Substitutions in a nanobody against a Natronoarchaeum halobacterial output domain

The starting nanobody covered a largely hydrophobic surface where a helix lay beside an exposed strand edge. The target was a halobacterial output domain-containing protein from Natronoarchaeum, possibly a single domain of it. All structures were computed, and each change in binding reflected a model's assessment of the predicted interface, not a measurement.

Target sequence: MDIPPDAETVEIDLDTAVDVQILELVARVADRPVLELPALFDVVDSEALDVIVRDGIGITAMFEYADCMVHIDGTQIAVELLPG

Starting nanobody sequence: EVQLVESGGGLVQPGGSLRLSCAASGRTSSIYAMAWFRQAPGQEREFVAGIFGRGGLPLYADSVRGRFTNSRDNSKNTLYLQMNSLRAEDTAVYYCAATRKSSLRGFLNPNGMDYWGQGTLVTVSS

In silico complex, binder last:
């Protein structure tokens, strides 16, 4: 398991801040401008995301953000729109 | 100081469910993050799931992702672990832990925790 089969997935680009990558993918999945999304750092610590990307072997973050479920497993970001 | 009290452990059949609770009391405003660890006989404590940071980032070990869900009720200073689709290998003493530190590496490692509960036994057996 266990990224849902209809989630949109990207590989993490180590040259771009991971929070930017989350925002862009969520904006695309939710069909909302990035500037209309709620503050990501009310949900997640930027240092926490960076550590997961660098050192998160065997760990997945899963959280709700902007009507989406976000999955981050160290190499990929996956986003699915929640029913709403 | 901070005290952590786990509850909800028990005996359950494979495929069953349990819900663990961890109530925090004392200087709970000093808590940055809370987590569940587990220890099977002869094994080291291992991270299971947790809620990292004041904003609450739910994290899961790969072995439990999709089966366990954890959440935190900040009004009650309580961490929950909903365990579904339980397997024999989930048998362990489950510990609640908390840290004042914002270090994710410390959060995932037992040695990074400042406070521990006494543990609650979960046995998955037919």

Residues were numbered sequentially along each chain, without an antibody numbering scheme. The binder's CDR2 and adjoining framework ran along the target strand from Ile59 to Phe63, with binder Pro58 and Tyr60 making backbone hydrogen bonds to it. CDR2 and CDR3 also reached target Ala48, Val51 and Ile52 on the helical side. Each candidate was made from the baseline, the best design up to that point, and compared with it.

Candidate 1. Leu57Asn replaced a CDR2 leucine that rested against target Val44, Ala48, Ala61 and Phe63. The candidate ranked worse and was dropped. The model could not place it reliably on the target, probably because a polar amide was a poor partner for this nonpolar patch.

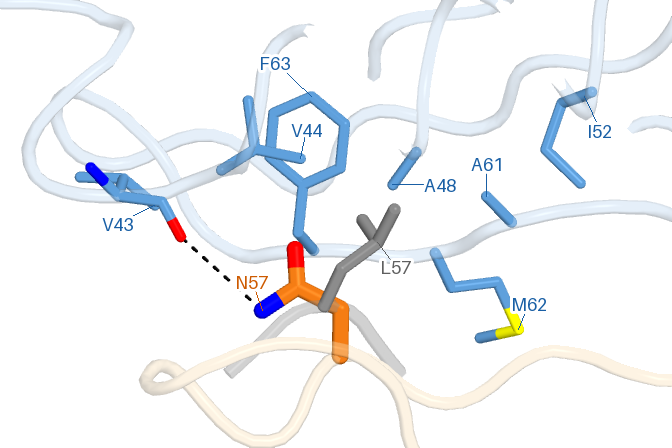
Leu57Asn near target Val44, Ala48, Ala61 and Phe63, with the old side chain in gray, the new one in orange and target residues in blue. Dashes in these pictures mark polar contacts in a single prediction; some don't hold up in repeat predictions, and the text doesn't count them.

Candidate 2. Phe52Arg and Ser102Ala were made together. Phe52 in CDR2 touched target Ala48, while Ser102 in CDR3 had no consistent partner. Predicted affinity decreased, and the baseline stood. No dependable binding arrangement emerged. Trading a ring for a flexible, charged chain beside Ala48 was a plausible cause, although the substitutions were not separated.

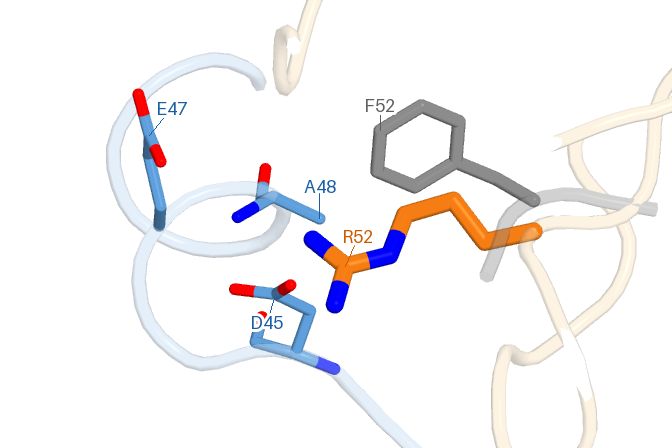
Phe52Arg, laid onto the earlier design's pose, near target Asp45, Glu47 and Ala48.

Candidate 3. Leu57His again changed the leucine lying among target Val44, Ala48, Ala61 and Phe63. The modelled interface deteriorated, so leucine stayed. The binder's position was uncertain, and the similar result with asparagine suggested that this patch disfavored polar groups.

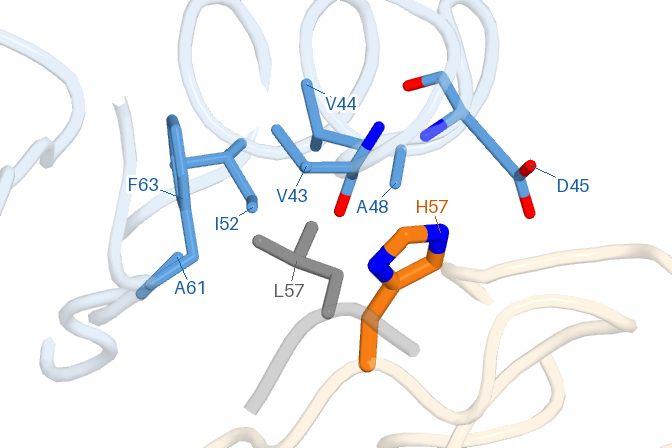
Leu57His beside target Val44, Ala48, Ala61 and Phe63.

Candidate 4. Phe52Tyr added a hydroxyl to the ring touching target Ala48, and Leu59Val shortened a CDR2 side chain that met target Ile52, Ile59 and Ala61. The pair ranked better and became the baseline. Both new residues kept their predecessors' partners. Binder Arg65 exchanged a hydrogen bond to target Thr60 for one to His71, and binder Pro58 lost its packing against target Met62. These small shifts did not clearly explain the gain, and neither substitution could be credited alone.

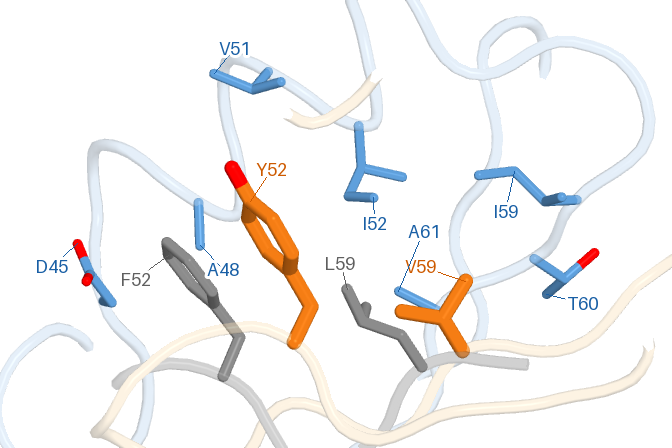
Phe52Tyr and Leu59Val near target Ala48, Ile52, Ile59 and Ala61.

Candidate 5. Leu108Phe enlarged a CDR3 residue that leaned on target Ile59. Predicted affinity fell sharply, and the substitution was not kept. The model found no convincing placement for the binder. The ring preserved hydrophobic character, so its size or shape may have been the difficulty in this baseline.

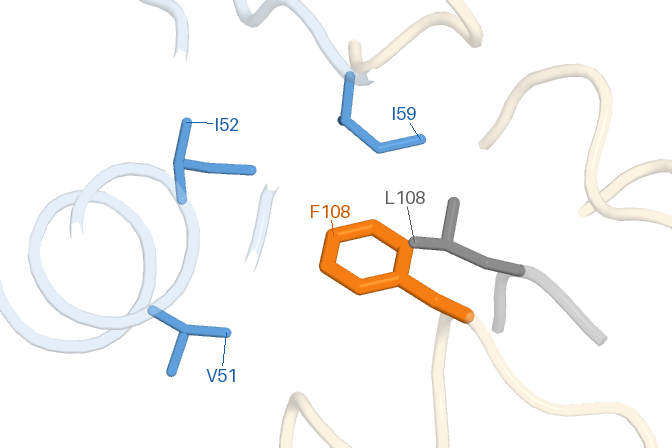
Leu108Phe near target Val51, Ile52 and Ile59.

Candidate 6. Pro58Ile was combined with Leu108Phe. Pro58 in CDR2 made a backbone hydrogen bond with target Met62, and Leu108 touched target Ile59. The ranking was essentially unchanged, and the baseline was retained. Ile58 kept the bond and also nestled against Met62, while Phe108 contacted target Ile59. Binder Arg105 gained a salt bridge with target Asp55, though binder Leu57 and Val59 lost some helix contacts. Comparison with candidate 5 implied that Pro58Ile offset the cost of Phe108, perhaps by letting CDR2 settle differently along the strand.

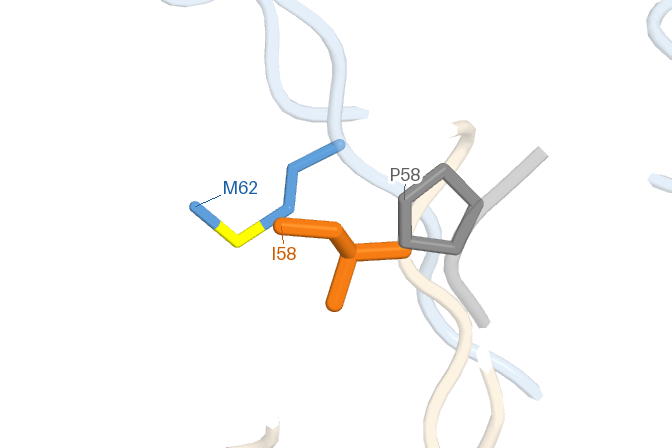
Pro58Ile next to target Met62.

Candidate 7. Val59His put an imidazole in place of the binder valine touching target Ile52, Ile59 and Ala61. The candidate was predicted to bind much more weakly and was discarded. Its placement was unreliable, likely because a larger, polar ring suited the nonpolar space between helix and strand poorly.

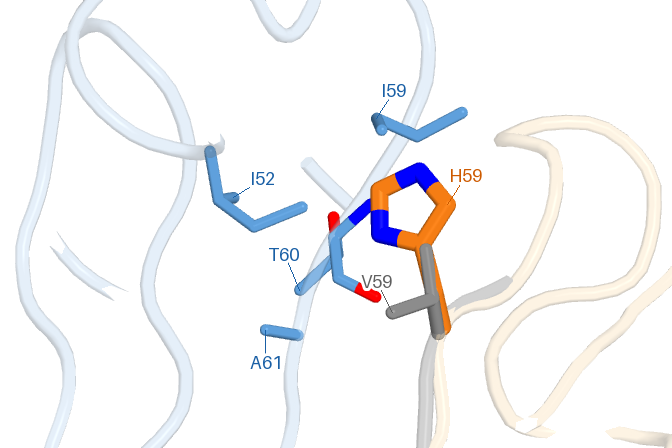
Val59His, laid onto the earlier design's pose, near target Ile52, Ile59, Thr60 and Ala61.

Candidate 8. Leu57Trp and Val59Thr altered two CDR2 residues. Leu57 lay against target Ala48, Ala61 and Phe63, and Val59 against target Ile52, Ile59 and Ala61. The modelled interface deteriorated severely, and neither was carried forward. No trustworthy complex was obtained. Tryptophan may have crowded its site, or threonine may have brought a hydroxyl into nonpolar surroundings, but their effects could not be told apart.

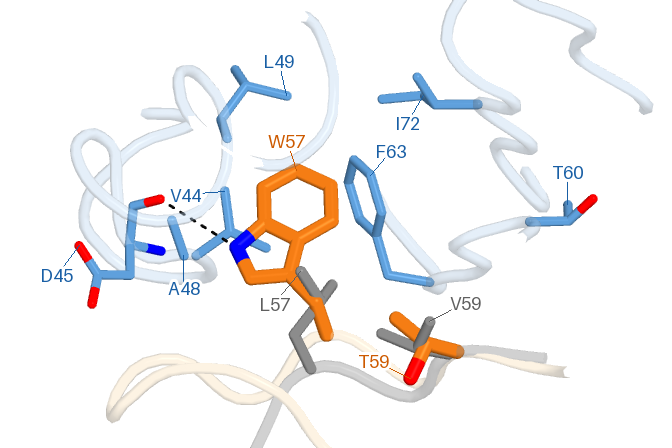
Leu57Trp and Val59Thr with target Val44, Ala48, Thr60 and Phe63.

Candidate 9. Val59Tyr and Leu108Phe introduced rings at two binder positions that both touched target Ile59, with Val59 also reaching Ile52 and Ala61. This candidate ranked far worse, leaving the baseline in place. The model did not settle on a binding mode. Leu108Phe had been very costly by itself, so the result said little about Tyr59.

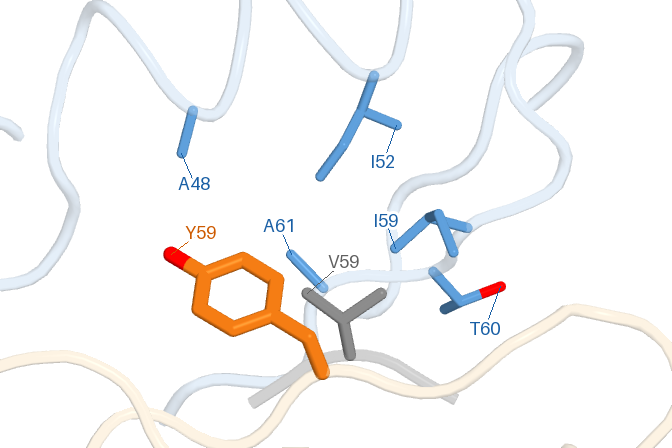
Val59Tyr near target Ala48, Ile52, Ile59 and Ala61.

Candidate 10. Leu104Tyr changed the CDR3 leucine that contacted target Val51, Ile52 and Asp55. A large decrease in predicted affinity followed, and leucine was kept. The binder could not be positioned with confidence. One possibility was that the longer side chain and its hydroxyl fitted badly against the mostly nonpolar helix face.

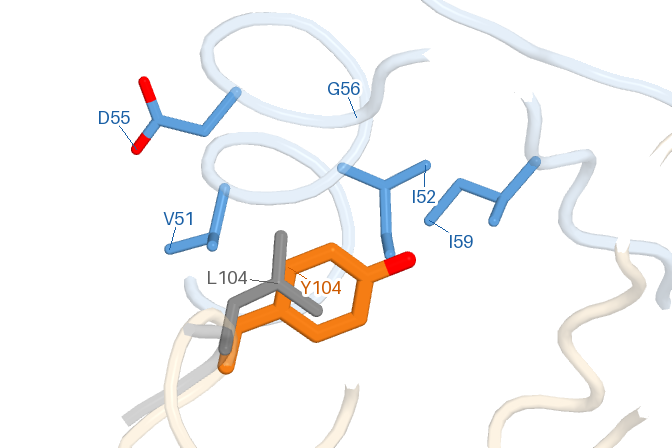
Leu104Tyr, laid onto the earlier design's pose, near target Val51, Ile52, Asp55 and Ile59.

Candidate 11. Pro58Phe replaced the proline whose backbone was hydrogen-bonded to target Met62. The modelled interface improved greatly, and this became the baseline. Phe58 kept that bond, with no steady packing by its ring. Binder Arg65 gained a hydrogen bond to target Thr60 and a salt bridge with Asp73. Target Ala48 gained contact with binder Leu104 while losing Tyr52 and Leu57, and binder Phe47 left target Ile59. Proline restricts the backbone and lacks an amide hydrogen, so its removal may have allowed better strand pairing, a reading consistent with Pro58Ile.

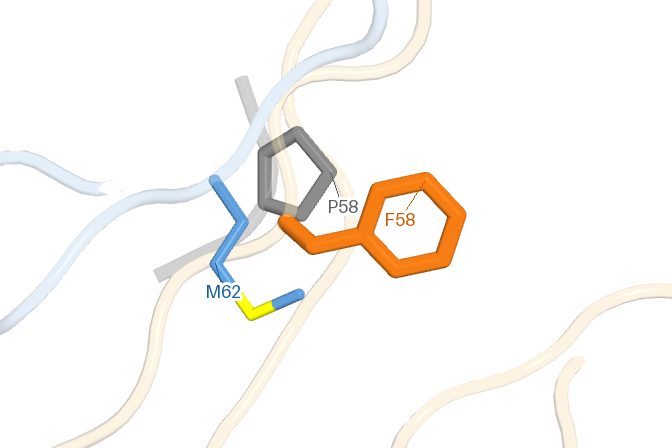
Pro58Phe next to target Met62.

Candidate 12. Val59Leu restored the original residue at a binder position that now touched only target Ile59. Predicted affinity held about level, so valine remained. Leucine reached target Ile52 and Ala61 as well, and binder Phe47 regained target Ile59, but binder Leu57 lost Ala61. Either aliphatic side chain appeared adequate, and the extra contact brought no evident benefit.

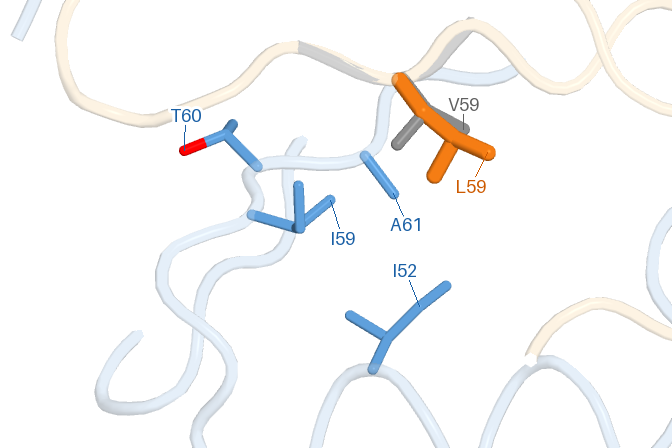
Val59Leu among target Ile52, Ile59, Thr60 and Ala61.

Candidate 13. Val59His and Leu104Tyr were combined. Val59 touched target Ile59, while Leu104 lay on target Ala48, Val51 and Ile52 and bonded to Glu47 through its backbone. The candidate ranked much worse and was set aside. His59 contacted target Ala61 instead of Ile59, and Tyr104 kept leucine's interactions while also resting on Glu47. Each substitution had been damaging alone in the previous baseline, so both polar rings may have contributed.

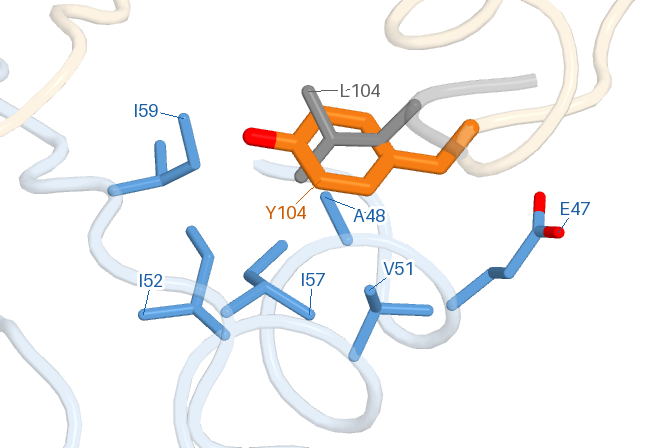
Leu104Tyr against target Glu47, Ala48, Val51 and Ile52.

Candidate 14. Leu104Phe changed the same CDR3 leucine, which covered target Ala48, Val51 and Ile52. There was no appreciable change in predicted affinity, and the baseline stood. Phe104 kept those contacts and the backbone bond to target Glu47, adding packing against Glu47 and Ile59. Binder Tyr52 gained a hydrogen bond to target Asp45. A ring could evidently fit, which pointed to tyrosine's hydroxyl as the earlier problem, although tyrosine alone had been tested on a different baseline.

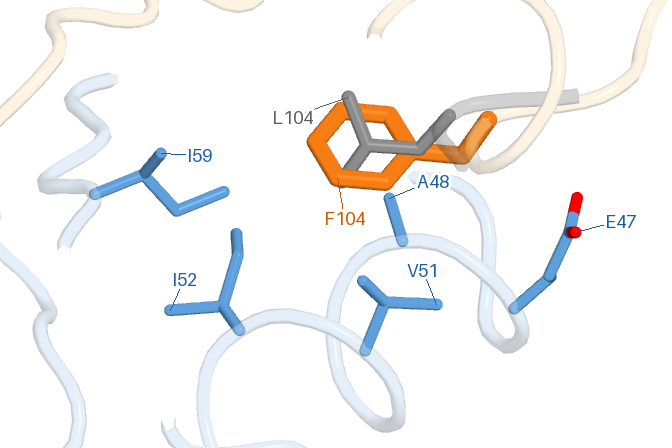
Leu104Phe against target Glu47, Ala48, Val51, Ile52 and Ile59.

Candidate 15. Phe58Trp enlarged the residue whose backbone paired with target Met62. It ranked about the same and was not adopted. Trp58 made the same bond and added no contacts, supporting the idea that backbone geometry mattered more here than the particular ring.

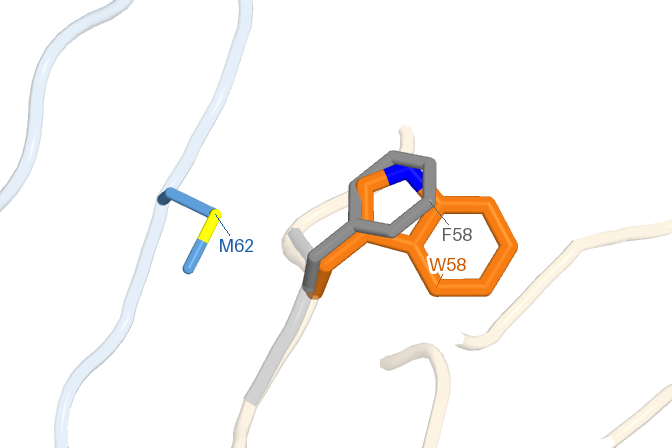
Phe58Trp next to target Met62.

Candidate 16. Arg105Glu reversed the charge of a CDR3 residue that formed a salt bridge with target Asp55. The candidate was predicted to bind more tightly and became the baseline. Glu105 formed a salt bridge with target Arg54 and a backbone hydrogen bond to Glu47, although it also sat near Glu47's negative charge. The new interactions presumably outweighed that repulsion and the lost bridge, even on a target rich in acidic residues.

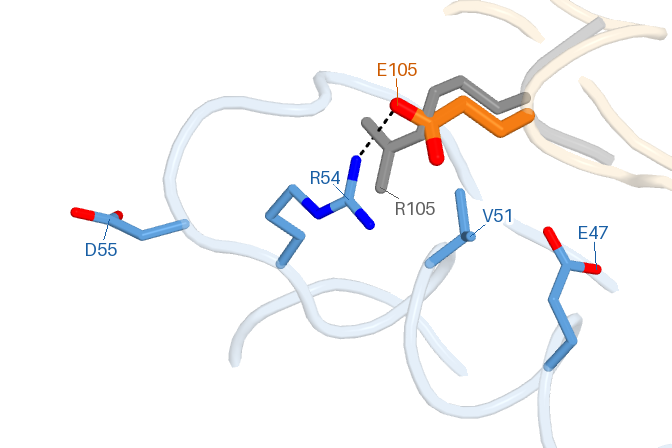
Arg105Glu among target Glu47, Val51, Arg54 and Asp55.

Candidate 17. Tyr52Asn shortened a CDR2 residue that only grazed target Asp45, Glu47 and Ala48. Predicted affinity decreased steeply, so tyrosine was retained. Asn52 had no lasting target contact. Binder Leu57 lost target Ala61, Arg65 lost its bridge to target Asp73, and Leu104 lost its bond to target Glu47. Such scattered losses suggested that the ring had helped hold the binding loops in position despite its slight direct contact.

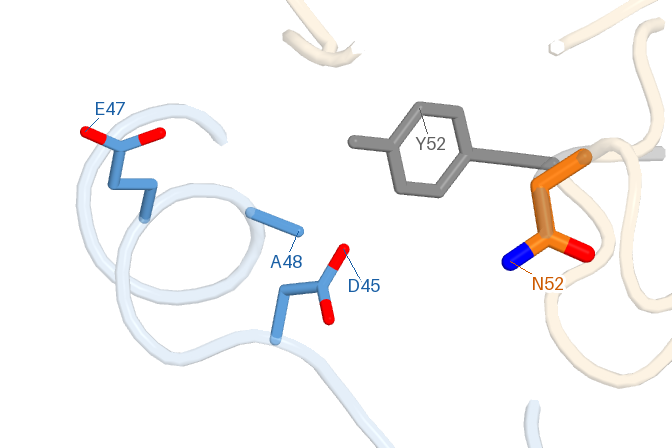
Tyr52Asn near target Asp45, Glu47 and Ala48.

Candidate 18. Val59Ile and Ser103Ile were made together. Val59 touched target Ile59, and Ser103 in CDR3 lightly brushed target Glu47. The modelled interface deteriorated, and both were dropped. The binder's new Ile59 reached target Ile59 and Ala61, while Ile103 found no stable partner. Binder Leu104 and Glu105 lost their backbone bonds to target Glu47, and Glu105 moved near acidic Asp55. A bulky, branched residue at 103 may have shifted CDR3, but neither substitution was tested alone.

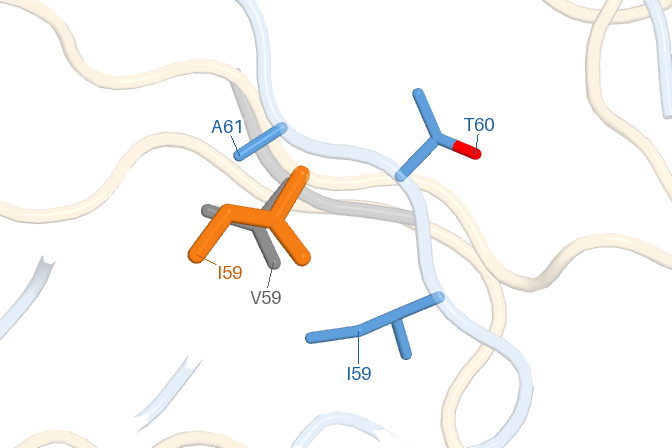
Val59Ile near target Ile59, Thr60 and Ala61.

The best design overall was candidate 16, carrying Phe52Tyr, Pro58Phe, Leu59Val and Arg105Glu. It ranked far better than the starting nanobody, and its interface was predicted with confidence.

Final nanobody sequence: EVQLVESGGGLVQPGGSLRLSCAASGRTSSIYAMAWFRQAPGQEREFVAGIYGRGGLFVYADSVRGRFTNSRDNSKNTLYLQMNSLRAEDTAVYYCAATRKSSLEGFLNPNGMDYWGQGTLVTVSS

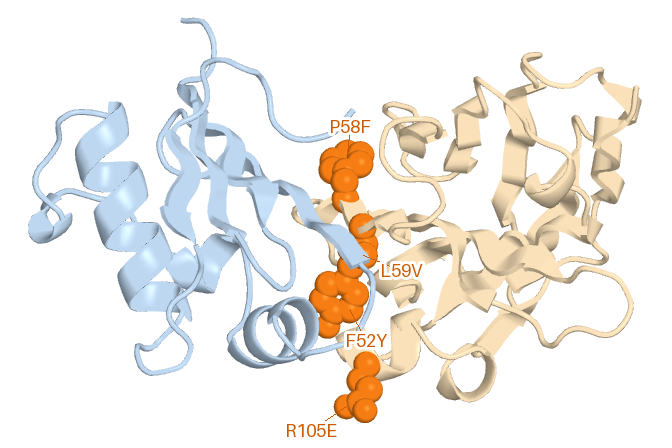
The whole final complex, with the target in pale blue, the binder in pale orange and side chains that differ from the start as orange spheres.

The predictions favored a binder that paired with the target's strand edge, through backbone bonds from binder positions 58, 60 and 62 to target Met62, Thr60 and Gly58, respectively. At binder position 58, phenylalanine was clearly preferred to proline, and tryptophan served equally well. Binder Arg65 supported this edge through target Thr60 and Asp73, though it was never varied.

Beside the strand, the models favored nonpolar binder side chains: leucine at 57 against target Ala61 and Phe63, valine or leucine at 59 against target Ile59, leucine or phenylalanine at 104 on target Ala48, Val51 and Ile52, and leucine at 108 against target Ile57 and Ile59. They also favored an aromatic residue at binder position 52 and glutamate at 105, facing target Arg54.

The choices to avoid, according to the predictions, were polar residues at binder positions 57 and 59, tyrosine at 104, loss of the ring at 52, and phenylalanine at 108 while proline remained at 58.